Target, a universal stress protein from Halobacteria: MQRGLVVVDKTDAHRGLIREAAEHAVGADAELVLFTTMTREEFESNAETLETIGSVENVSYDSDTALDAAANDVREFAADLLPAGVDVDVVARATDDDERADAVLDLASERDCDHVFVLGRRRSPTGKALFGDIAQRIALNFDGYVTLATS

Starting minibinder: SDYEKEAEELIRNLDYDGPREAAAELMRWGKRQGDDPERIRIMIRLLESKADDVAEAIAEEEDEEDLERLREQLGFLNRLILFLKYRVKLRAQ

All structures and changes in binding described here were predicted by computation, and none was measured.

## Mutant 1: Y86N

Binder Y86, on helix 4, lay against target T65, D68, A69 and N72. Versus the parent, Y86N was predicted to bind far worse. Asparagine reached only A69, and binder K89 lost its hydrogen bond to target N72. The short amide probably could not cover the surface that the ring had.

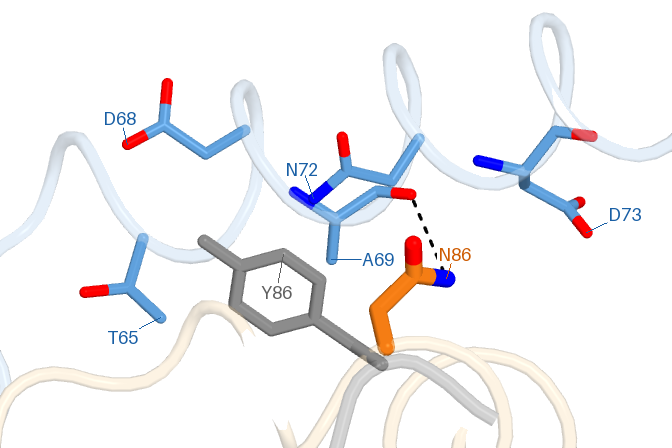
Y86N, with the old side chain gray, the new one orange, and target T65, D68, A69, N72 and D73 blue. In every panel, a dashed line is a polar contact in that particular model; only those that persist from model to model count as bonds in the text.

## Mutant 2: R28L+R79P+L82H+K89E

Binder R28, on helix 2, touched target V56. On helix 4, R79 met target S45, N46 and T49, L82 met A69 and D73, and K89 hydrogen-bonded to N72. Under these swaps, predicted binding was far worse. The binder could not be placed reliably, so new contacts were unknown. Proline may have distorted helix 4, though no swap was tested alone.

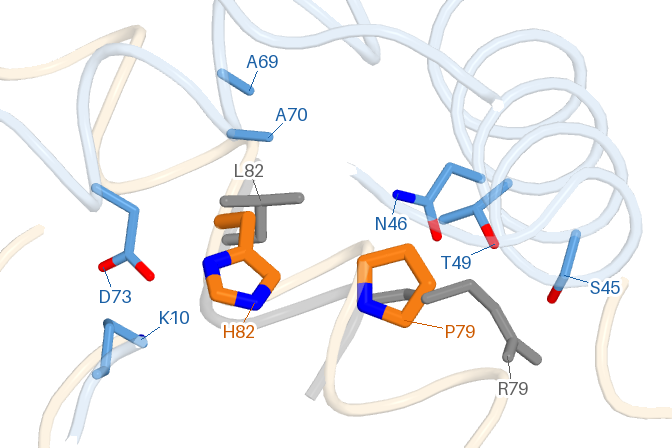
R79P and L82H with target K10, S45, N46, T49, A69, A70 and D73.

## Mutant 3: A23V

Binder A23, on helix 2, grazed target T52. A23V left the computed stability of the complex about unchanged, and the parent stayed. Valine rested against target T49, T52 and I53, but this wider contact brought no evident gain.

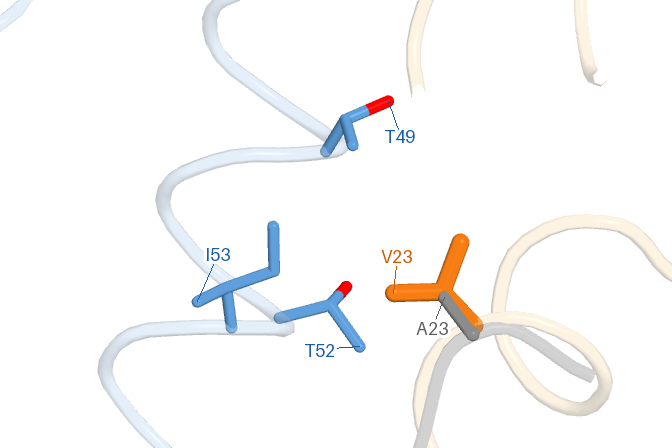
A23V with target T49, T52 and I53.

## Mutant 4: K85S

Binder K85, on helix 4, brushed target N72 and D73. Where K85S was made, predicted affinity was roughly preserved, and the swap was not kept. Serine made no lasting contact, suggesting that the lysine had contributed little in this parent.

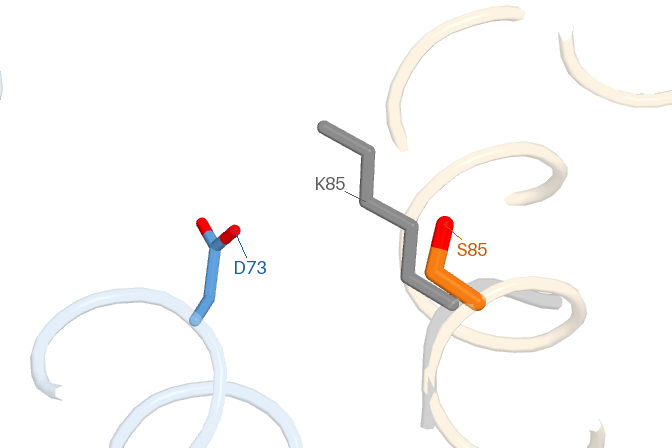
K85S with target D73.

## Mutant 5: S49A

Binder S49, on helix 3, had no consistent contact with the target. For S49A, the predicted binding verdict was neutral, and the parent stayed. Alanine also sat clear of the target, which probably explained the indifference.

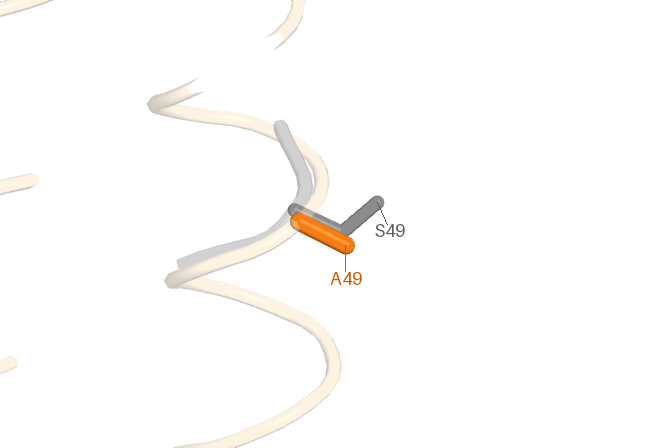
S49A, with no target residue near enough to draw.

## Mutant 6: A24T+Q33Y+D63S+Y86H

Binder A24, on helix 2, skimmed target T52 and V56, while Y86 covered its patch from T65 to N72. Binder Q33 (helix 2) and D63 (a loop) lay off the interface. Relative to the parent, the set was predicted to be strongly detrimental to binding.

T24 touched target V56, and Y33 and S63 stayed clear. H86 kept target D68 and A69 and hydrogen-bonded to N72, but lost T65. Binder K89 traded its N72 hydrogen bond for a salt bridge to target E76. Given Y86N, the smaller, more polar ring was a plausible but unproven cause.

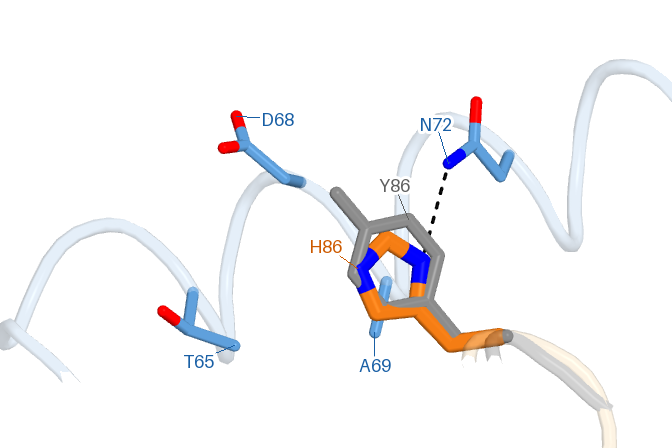
Y86H with target T65, D68, A69 and N72.

## Mutant 7: Y16F+L47M+A55V+L82F

Binder L82 sat against target A69 and D73, whereas binder Y16 (a loop), L47 and A55 (both helix 3) had no lasting target contact. Versus the parent, this mutant was modelled as binding far worse.

Only F82 touched the target, keeping leucine's partners. Nearby, binder F83 lost target I53, Y86 lost T65, and K89 again exchanged its N72 hydrogen bond for an E76 salt bridge. The bulky ring may have shifted helix 4, although the other swaps could have contributed.

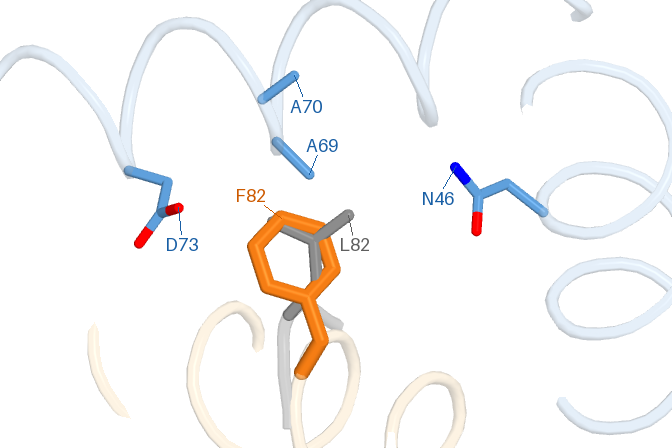
L82F with target N46, A69, A70 and D73.

## Mutant 8: F83N

Binder F83, on helix 4, nestled against target L50 and I53. Under F83N, predicted binding was far worse. Asparagine kept L50 but lost I53, and a small polar group was probably a poor match for these hydrophobic side chains.

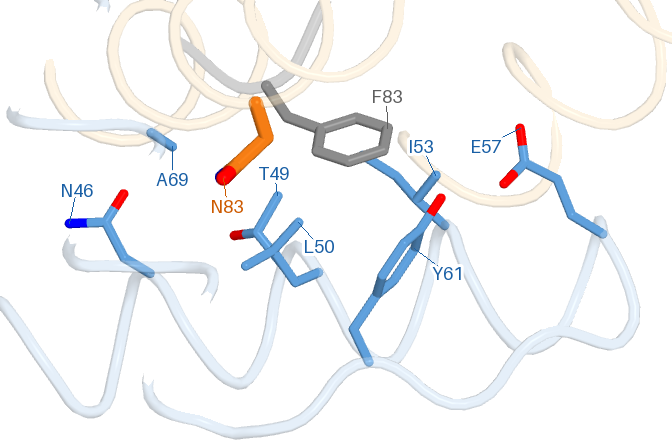
F83N with target residues including L50, I53 and Y61.

## Mutant 9: M27Y+K31E+R79A+Y86F

On binder helix 2, M27 touched target I53 and V56, and K31 hydrogen-bonded to the V56 backbone. Binder R79 hydrogen-bonded to target T49, and Y86 covered the patch around A69. The computed outcome was a greatly destabilized complex. No trustworthy bound arrangement emerged, so contacts could not explain the loss.

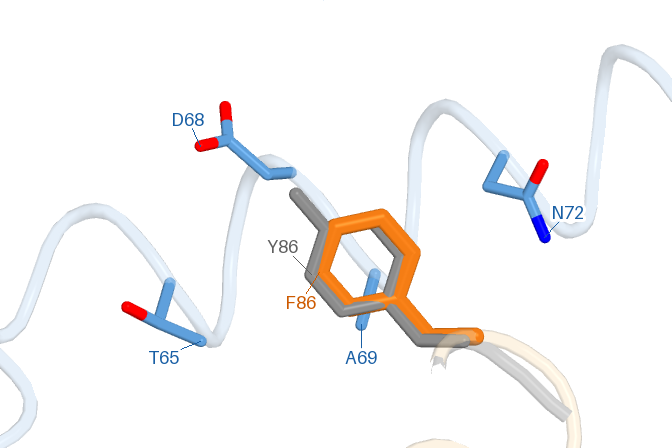
Y86F with target T65, D68, A69 and N72.

## Mutant 10: M27Y

This swap replaced only binder M27, the neighbor of target I53 and V56. With M27Y, predicted affinity fell. Tyrosine kept I53 but touched E57 instead of V56, and binder R28 and K31 also lost V56. A new salt bridge from binder K85 to target D73 did not compensate. The rigid ring probably fitted less well than flexible methionine.

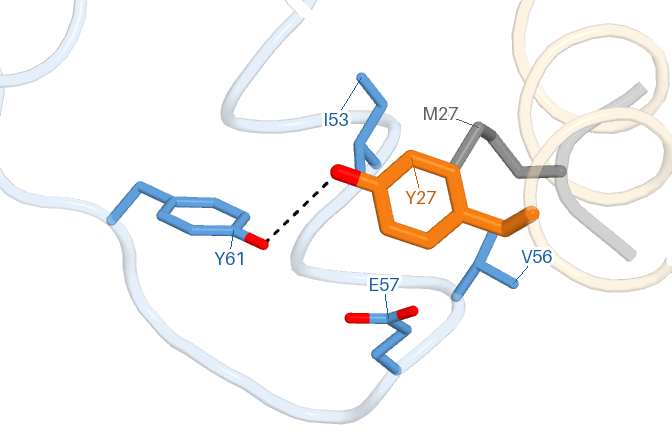
M27Y with target I53, V56, E57 and Y61.

## Mutant 11: M27Q

Binder M27 offered target I53 and V56 a nonpolar partner. For the similarly sized M27Q, the predicted verdict was unfavorable. Glutamine kept both contacts and added a hydrogen bond to target E57, which perhaps did not repay the cost of burying an amide. Both replacements had brought a polar group to a hydrophobic spot.

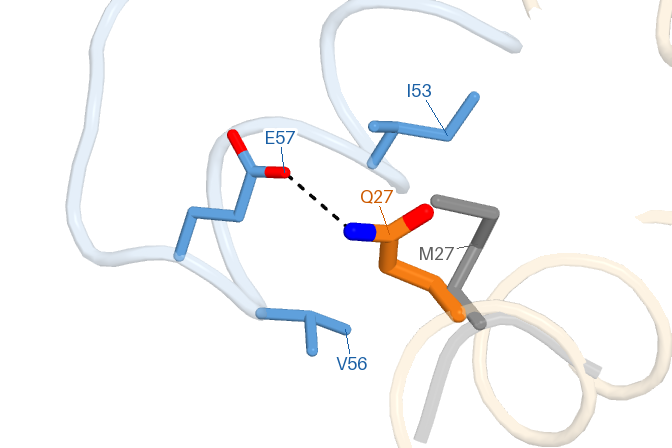
M27Q with target I53, V56 and E57.

## Mutant 12: L82Y

Binder L82 leaned on target A69 and D73. Relative to the parent, L82Y was predicted to be highly detrimental to binding. Tyrosine kept those partners and hydrogen-bonded to the target backbone at A69 and A70. Binder L80 gained target I53, but F83 lost it, and K89 no longer lay against N72. F83 had also lost I53 in the L82F mutant, suggesting that a ring here disturbed its neighbor.

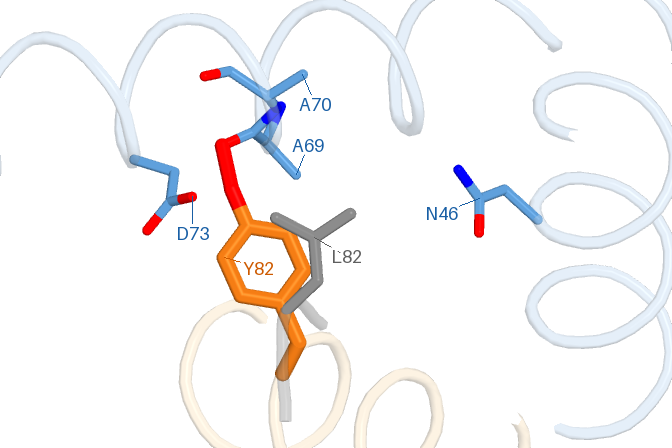
L82Y with target N46, A69, A70 and D73.

## Mutant 13: A23T

Binder A23 made only glancing contact with target T52. Versus the parent, still the starting design, A23T was predicted to bind better and became the new parent. Threonine settled against T52. Because similarly sized valine had been neutral, the hydroxyl may have suited this partly polar spot, although no hydrogen bond to the target appeared.

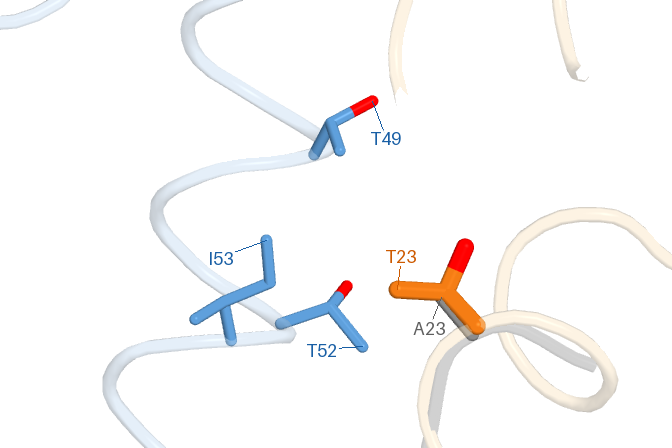
A23T with target T49, T52 and I53.

## Mutant 14: R20K+F76L+R79N+K89W

In the new parent, R20 on helix 2 grazed target T52, and F76 on helix 4 had no lasting contact. Binder R79 touched target S45 and N46 and hydrogen-bonded to T49, while K89 hydrogen-bonded to N72. Under these swaps, predicted binding was better, and all four joined A23T in the parent.

N79 hydrogen-bonded to target S45, including its backbone, and to N46 and T49. K20 brushed target T52, L76 brushed T49, and W89 lay against N72 without a hydrogen bond. Binder L82 gained target A70, F83 gained Y61 while losing N46 and T49, K85 formed a salt bridge with D73, and K31 lost its bond to V56. The compact asparagine network was a plausible source of the gain, but no mutant isolated it.

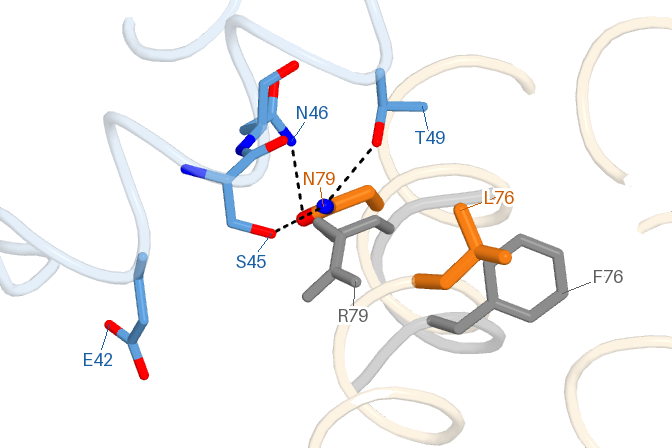
R79N and F76L with target E42, S45, N46 and T49.

## Mutant 15: L14A

Binder L14 sat in a loop off the interface. L14A left the modelled complex about as stable as before and was not kept. Alanine also made no lasting contact, so the position probably mattered little to binding.

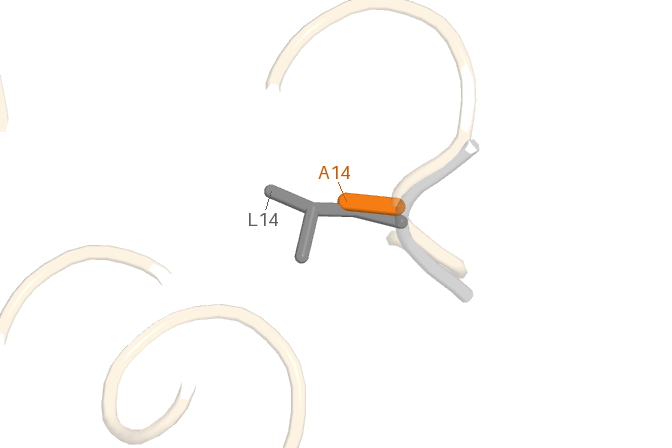
L14A, with no target residue close enough to show.

## Mutant 16: K20E+L82K+F83L+R87E

Binder K20 skimmed target T52, L82 touched A69, A70 and D73, and F83 touched L50, I53 and Y61. Binder R87, on helix 4, formed a salt bridge with target E57 and a hydrogen bond with Y61. Where these swaps were made, predicted affinity dropped steeply.

E20 hydrogen-bonded to target T49 and T52 but approached the like-charged E48. K82 kept leucine's partners and hydrogen-bonded to target N46, L83 gained T49 but lost I53 and Y61, and E87 kept Y61 but lost the salt bridge. Binder N79 lost its backbone bond to target S45, and K85 switched from D73 to E76. Mismatched charges and reduced hydrophobic contact probably both hurt, though their shares were unknown.

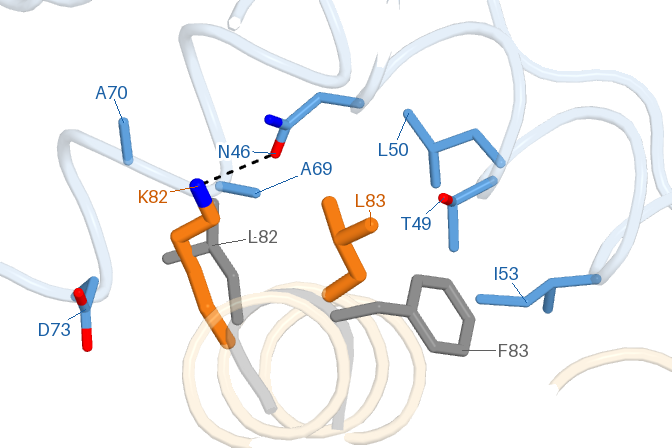
L82K and F83L with target N46, T49, L50, I53, A69, A70 and D73.

## Final design and target preferences

The best design was mutant 14, carrying R20K+A23T+F76L+R79N+K89W, and it was predicted to bind far better than the start.

Final sequence: SDYEKEAEELIRNLDYDGPKEATAELMRWGKRQGDDPERIRIMIRLLESKADDVAEAIAEEEDEEDLERLREQLGLLNNLILFLKYRVWLRAQ

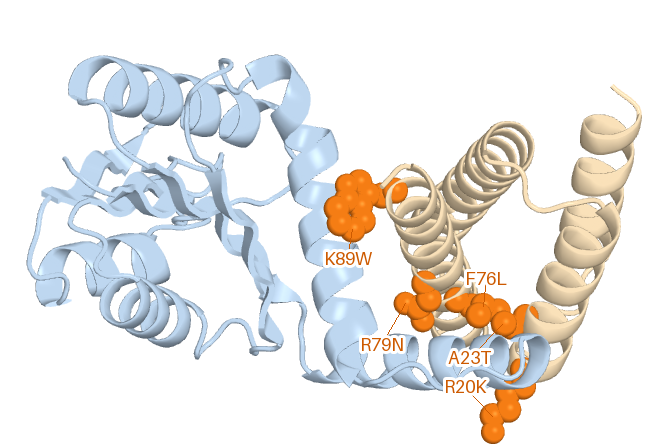
The final complex, with the target pale blue, the binder pale orange, and side chains that differ from the start as orange spheres.

The predictions favored an interface carried mainly by binder helix 4: phenylalanine at 83 against target L50, I53 and Y61, tyrosine at 86 across T65, D68, A69 and N72, and leucine at 82 against A69, A70 and D73. The best design flanked these with N79, hydrogen-bonding to target S45, N46 and T49, and a positive R87 opposite E57, though neither was tested alone. On helix 2, the predictions favored threonine at 23 beside target T52 and flexible, nonpolar methionine at 27 against I53.

They disfavored small polar asparagine at 83 or 86, tyrosine or glutamine at 27, and tyrosine at 82. Combined swaps also cast suspicion on phenylalanine at 82, proline within helix 4, and acidic residues facing target E48 or E57. Added hydrogen bonds did not improve predicted binding when they came at the expense of a well-fitted hydrophobic side chain.